Nanobody variants against a putative Se/S carrier protein from Clostridium

The target is a putative Se/S carrier protein-like domain-containing protein, or one domain of it: MKFKYLVVLVSNNHSTLLYKNLLRKGCEIDLISAPSNISRGCAKAIRFNESDTAIVVQEIKNNKIIVKGIYRIVNENNSISYVPV

The starting binder is a 124-residue nanobody: EVQLLESGGGEVQPGGSLRLSCAASGFTFSDYWMSWYRQAPGKQREWVSIIFTDGSTGYAESVKGRFTISRDNAKNTLYLQMSSLRAEDTAVYYCARSRLSLTLGQLDLGPDYWGQGTLVTVKP

The site spans a helical face of the target from Glu50 to Lys61, a loop and strand from Ile65 to Ile70, and Tyr5 and Val85. The binder's CDR1 and CDR2 gather around target Glu50, while CDR3 covers the hydrophobic surface around target Val57, Val67 and Ile70. Numbering is sequential along each chain and follows no antibody scheme.

All structures and binding effects here are computed, not measured. Each mutant is built on and compared with the reference, the best design so far.

1. G105W replaces a CDR3 glycine whose backbone hydrogen-bonds to that of target Val67. In the prediction, this mutant looks like a far worse binder than the reference. It has no reliable pose, but such a close approach of two main chains probably leaves little room for an indole.

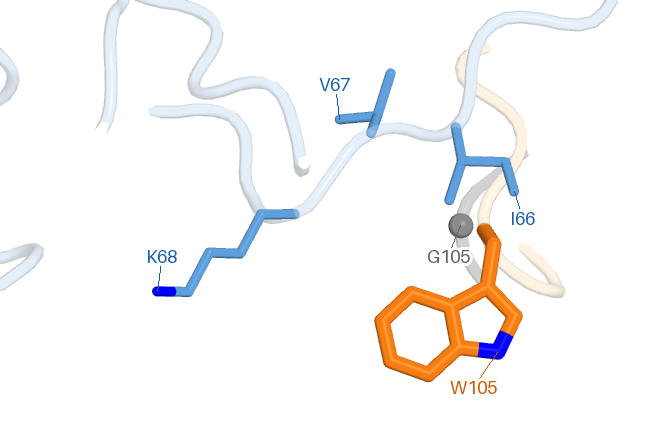
G105W beside target Ile66, Val67 and Lys68, with the old residue gray, the new one orange and the target's residues blue. Only one of the repeated predictions is pictured each time, with dashes for its possible hydrogen bonds; the text goes by what most predictions agree on, which may be fewer bonds.

2. L102I alters a CDR3 leucine that lies against target Val67, Gly69 and Ile70. The replacement is predicted to make the nanobody bind about as before, and the reference stays. Isoleucine reaches the same residues, so the patch seems to accept different branching in an aliphatic side chain of equal size.

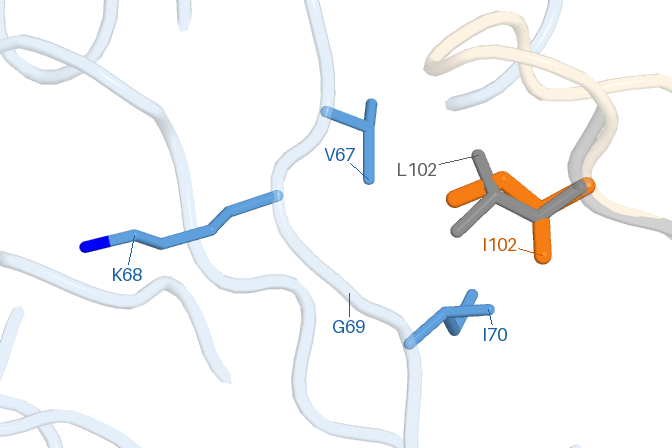
L102I with the target stretch from Val67 to Ile70.

3. D54H, S56K and L107W come together. In CDR2, Asp54 sits near the like charge of target Glu50 and Ser56 touches target Ser51; in CDR3, Leu107 rests on target Val57 and Ile70. Predicted binding is severely impaired. No convincing complex emerges. Tryptophan may overfill the leucine's space, but either CDR2 change could also be responsible.

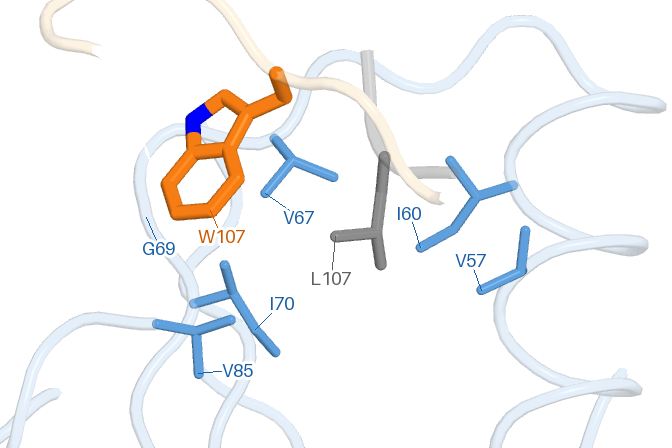
L107W laid onto the reference pose, among target Val57, Ile60, Val67 and Ile70.

4. W33N, D54K and D108Y span all three CDRs. Binder Trp33 contacts target Tyr5, Glu50 and Thr53 and hydrogen-bonds to that glutamate, which binder Asp54 also neighbors; binder Asp108 forms a salt bridge with target Lys61. The model suggests that the combination hinders recognition of the target. The pose is uncertain, though giving up both a broad aromatic surface and an ion pair is a plausible cost.

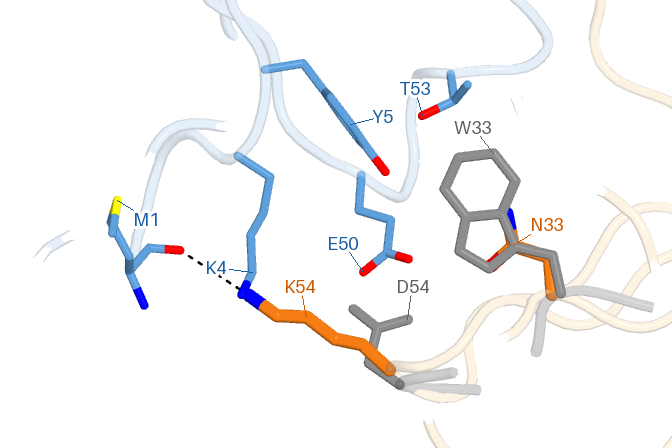
W33N and D54K near target Lys4, Tyr5, Glu50 and Thr53.

5. F52H and S56T in CDR2 accompany L102Q in CDR3. The phenylalanine covers target Glu50, Ser51 and Thr53, the serine meets target Ser51, and the leucine lies on target Val67, Gly69 and Ile70. Incorporating all three is expected to reduce affinity sharply. The binder cannot be placed with confidence. I suspect the polar amide on a hydrophobic patch, although that change is not tested alone.

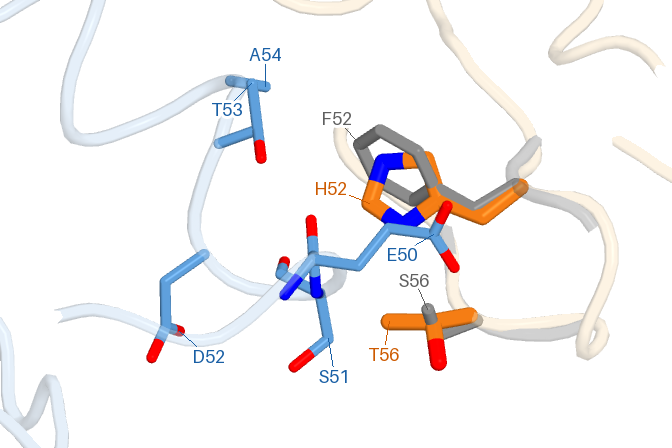
F52H and S56T laid onto the reference pose, beside target Glu50 through Ala54.

6. G105L returns to the CDR3 glycine that pairs with the backbone of target Val67. When leucine is introduced, modelled binding declines steeply, and no dependable pose is found. Since leucine and tryptophan fare alike, the position probably needs glycine's small size or the backbone angles it permits.

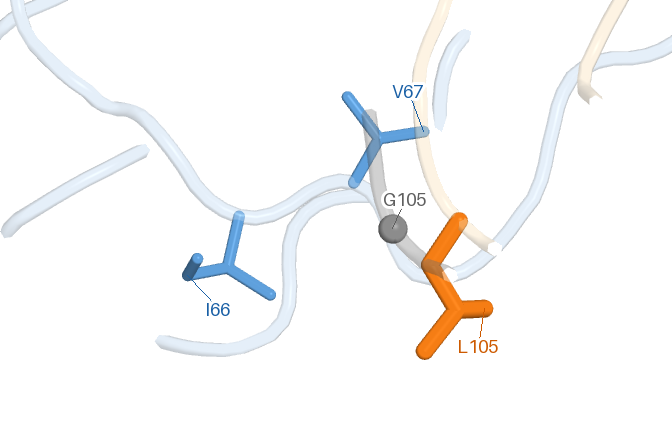
G105L next to target Ile66 and Val67.

7. T53L, L107I and L109T change the CDR2 threonine that hydrogen-bonds to target Glu50 and two CDR3 leucines on target Val57, the first of which also reaches target Ile70. This mutant looks like a much weaker binder in the calculation. Its contacts are unresolved. It loses a hydroxyl at the polar end of the site and reshapes the hydrophobic end, and either could matter.

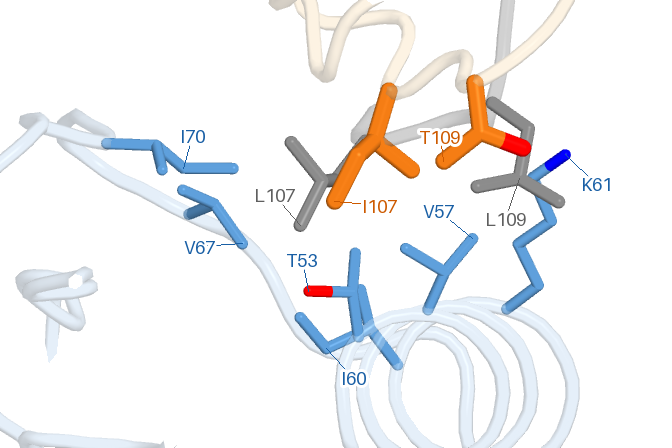
L107I and L109T with target Thr53, Val57, Ile60 and Ile70.

8. T53Y alone replaces that CDR2 threonine, the hydrogen-bond partner of target Glu50. It is predicted to make the nanobody bind worse, with no well-defined pose. Tyrosine keeps a hydroxyl, but presumably holds it too far from the backbone to reproduce the bond.

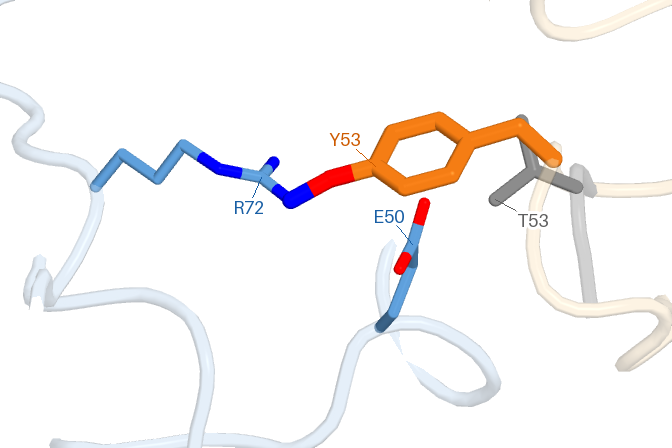
T53Y with target Glu50 and Arg72.

9. F52N removes the CDR2 ring lying over target Glu50, Ser51 and Thr53. Computed binding is roughly preserved, and the reference keeps its phenylalanine. Asparagine contacts only target Glu50, which suggests that the ring's wider coverage adds little here.

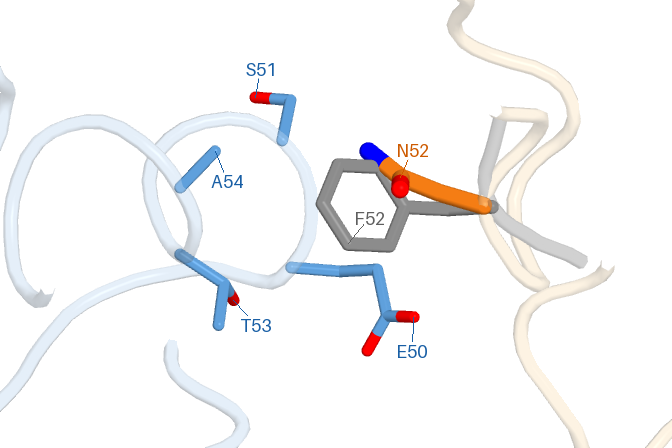
F52N facing target Glu50, Ser51, Thr53 and Ala54.

10. L102Y, G105A and L107Y enlarge three CDR3 residues: both leucines touch target Ile70, and the glycine bonds to the main chain of target Val67. The model suggests that this set hinders recognition, and it offers no trustworthy arrangement of the complex. Crowding along the target's loop and strand is a reasonable guess, with no single replacement to blame.

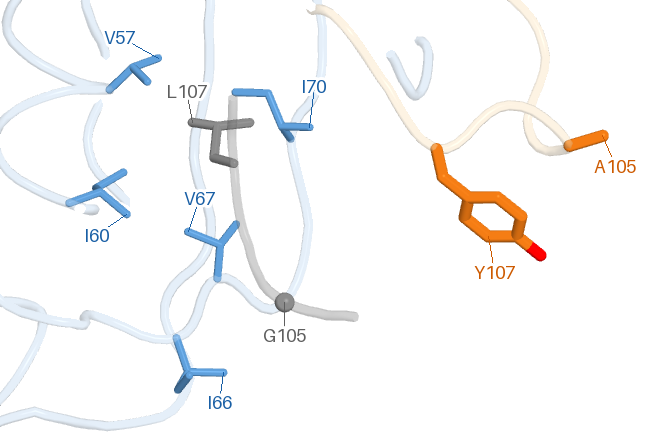
L107Y and G105A laid onto the reference pose, near target Val57, Ile66, Val67 and Ile70.

11. W33Y, T57E and L109S affect the CDR1 tryptophan on target Tyr5, Glu50 and Thr53, a CDR2 threonine that grazes target Ser51, and a CDR3 leucine on target Val57. Incorporating them is expected to reduce affinity greatly. Without a reliable pose, I can only propose lost hydrophobic surface, or an added negative charge near an already acidic part of the site.

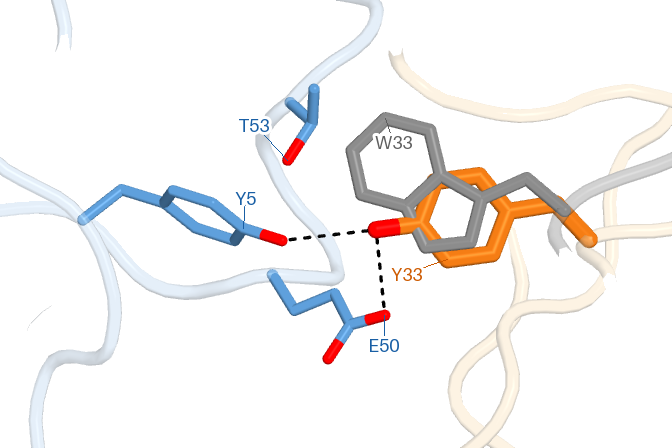
W33Y against target Tyr5, Glu50 and Thr53.

12. D54R reverses the charge of the CDR2 aspartate close to target Glu50. When arginine is introduced, predicted binding declines drastically and the pose becomes uncertain. Simple electrostatics would favor this swap, so the contacts do not explain the result. The loop may prefer a short residue here.

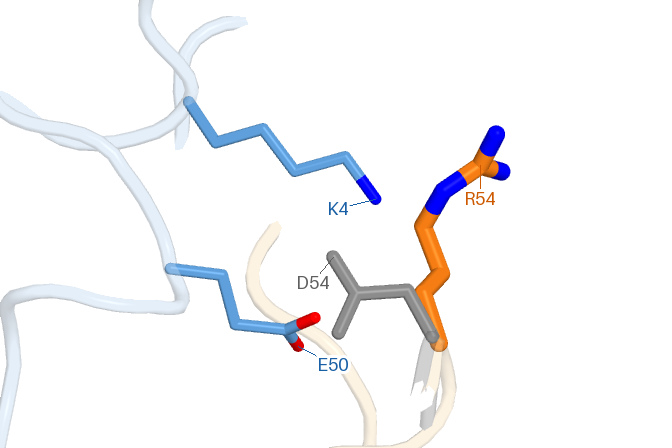
D54R laid onto the reference pose, with target Lys4 and Glu50.

13. L109F puts a ring in place of the CDR3 leucine that touches target Val57. The mutant looks like a better binder in the prediction and becomes the reference. Phe109 keeps that contact and extends to target Thr53 and Ala54, probably burying more of the helix face. Elsewhere, binder Trp47 gains contact with target Gln58, while binder Phe52 leaves target Ser51.

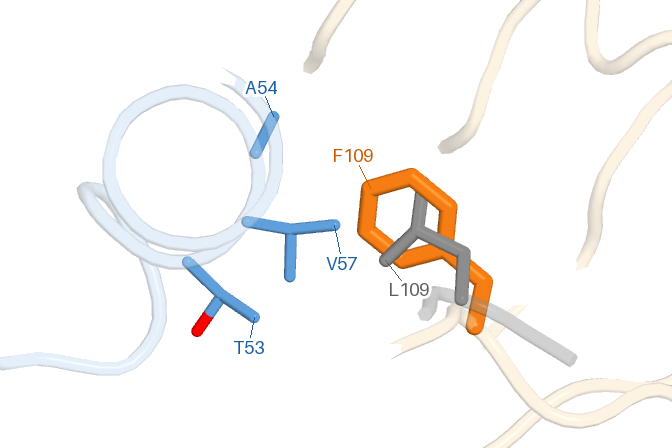
L109F with target Thr53, Ala54 and Val57.

14. P111G replaces a CDR3 proline that has no persistent contact with the target. It is predicted to make the nanobody bind better, and is carried forward with L109F. Glycine makes no lasting contact either, so the effect seems indirect. Removing the proline's constraint may let the loop settle more comfortably.

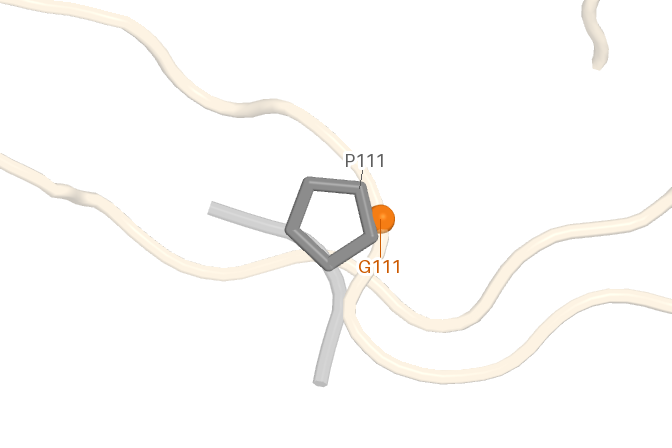
P111G, with no target residue near enough to draw.

15. L102V shortens the CDR3 leucine on target Val67, Gly69 and Ile70. Modelled binding is impaired. Valine still meets both aliphatic residues but no longer reaches target Gly69. Since the similarly branched isoleucine is tolerated in the starting design, the missing carbon is the likelier cause.

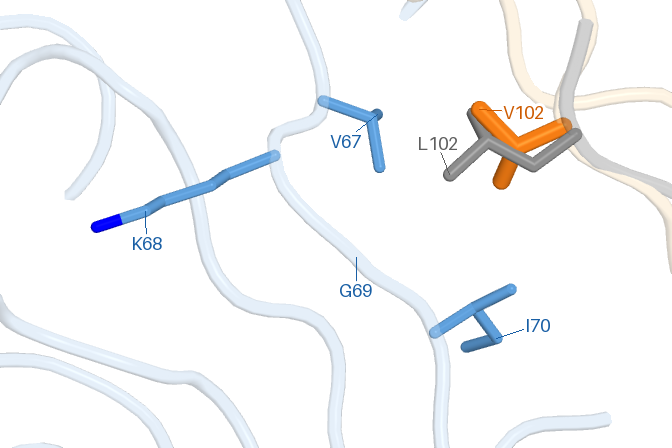
L102V along target Val67, Lys68, Gly69 and Ile70.

16. S98T, Q106I and G110A all fall in CDR3. The glutamine only brushes target Ile66, and the other two make no consistent contact. Incorporating them is expected to boost affinity, and all three join the reference. None of the new residues engages the target steadily, but binder Tyr59 gains a backbone hydrogen bond to target Gln58, and binder Trp47 leaves target Ala54. A change in loop shape may reseat the binder, though the credit cannot be divided.

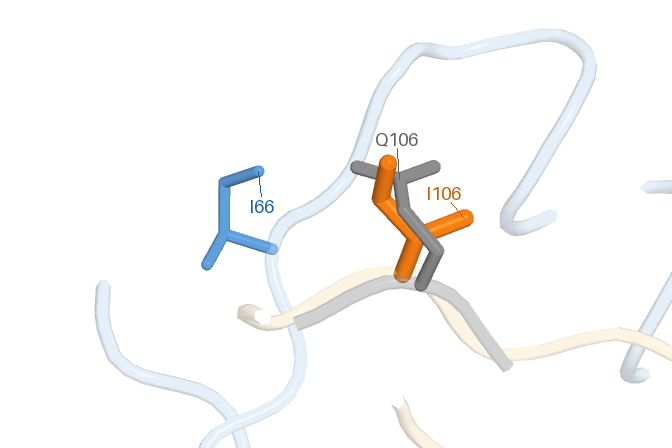
Q106I beside target Ile66.

17. T53F exchanges the CDR2 threonine bonded to target Glu50 for a ring without a hydroxyl. When it is introduced, computed binding declines sharply. The phenylalanine scarcely reaches the glutamate, and binder Asp54 now rests against that residue but loses the backbone hydrogen bond it makes to it in the reference. Together with T53Y, this points to a compact polar network that bulky rings disrupt.

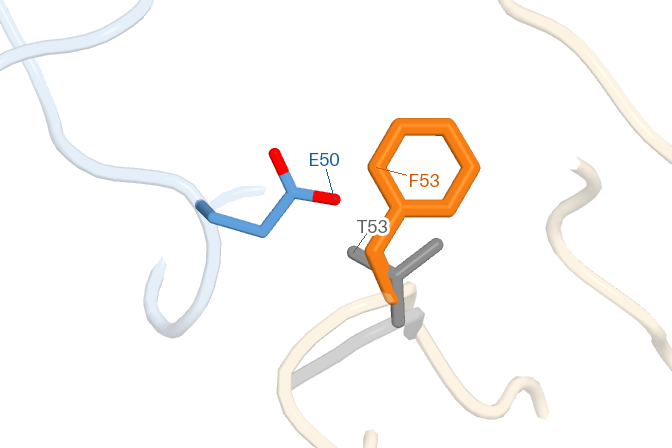
T53F next to target Glu50.

18. G58N adds a side chain to a CDR2 glycine in glancing contact with target Ala54. The model suggests that this hinders recognition. The asparagine settles on target Ala54, while binder Phe52 trades that residue for target Ser51. The backbone hydrogen bonds from binder Asp54 to target Glu50 and binder Tyr59 to target Gln58 both disappear, as though the added bulk wedges CDR2 out of position.

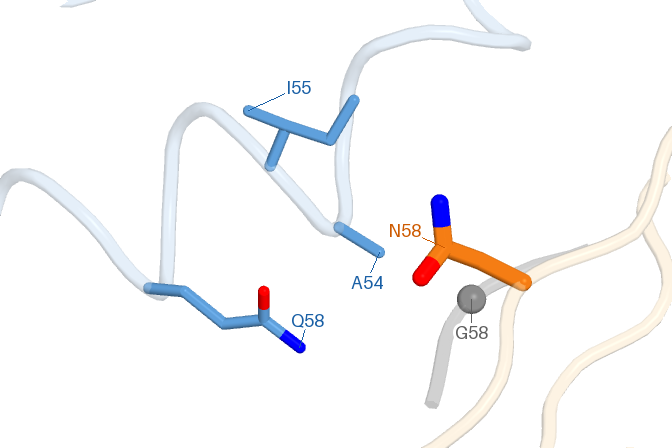
G58N with target Ala54, Ile55 and Gln58.

19. F29I and W33F in CDR1 join D54S in CDR2. Binder Phe29 has no regular target contact, Trp33 lies on target Tyr5, Glu50 and Thr53, and both Trp33 and Asp54 hydrogen-bond to that glutamate. The mutant looks like a worse binder in the prediction. Binder Ser54 keeps the backbone bond and adds another hydrogen bond to target Glu50, but Phe33 only skims target Tyr5 and Glu50, and Ile29 remains out of steady contact. Among other shifts, binder Tyr59 loses its bond to target Gln58 and binder Leu100 leaves target Ile70. Loss of the indole is the likeliest cause, although it is not isolated.

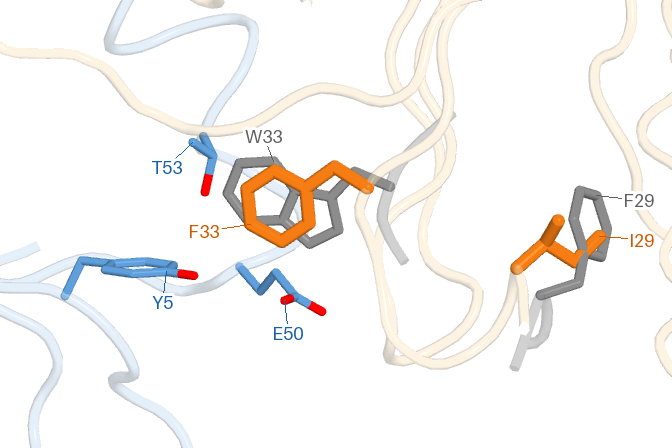
W33F and F29I with target Tyr5, Glu50 and Thr53.

The best design is mutant 16, which carries S98T, Q106I, L109F, G110A and P111G. Its interface is modelled with confidence, and it is predicted to bind far better than the start.

Its sequence is: EVQLLESGGGEVQPGGSLRLSCAASGFTFSDYWMSWYRQAPGKQREWVSIIFTDGSTGYAESVKGRFTISRDNAKNTLYLQMSSLRAEDTAVYYCARTRLSLTLGILDFAGDYWGQGTLVTVKP

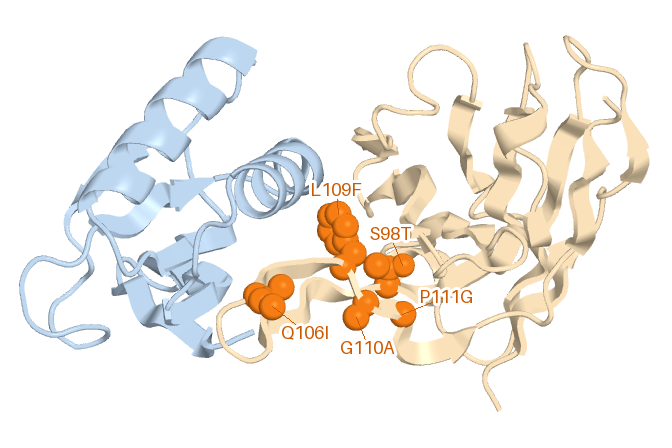
The whole final complex, with the target pale blue, the binder pale orange and the side chains that differ from the start as orange spheres.

Against this target, the predictions favor a closely fitted hydrophobic CDR3. Binder Leu100, Leu102 and Leu107 surround target Ile70, and an aromatic ring at binder position 109 covers target Thr53, Ala54 and Val57. Position 102 accepts leucine or isoleucine, but valine appears too short. Binder Gly105 pairs with the backbone of target Val67 and is best left as glycine, while binder Asp108 retains its salt bridge to target Lys61. Away from direct contact, glycine is preferred to proline at binder position 111, and Thr98, Ile106 and Ala110 are favored as a group.

Around target Glu50, the predictions favor the small hydrogen-bonding side chain of binder Thr53 and probably the indole of binder Trp33, which is only ever replaced alongside other residues. Binder Phe52 is less demanding, since asparagine does about as well. The changes to avoid in the binder are bulk at 105, aromatic rings at 53, asparagine at 58 and arginine at 54, however attractive the neighboring negative charge makes it look.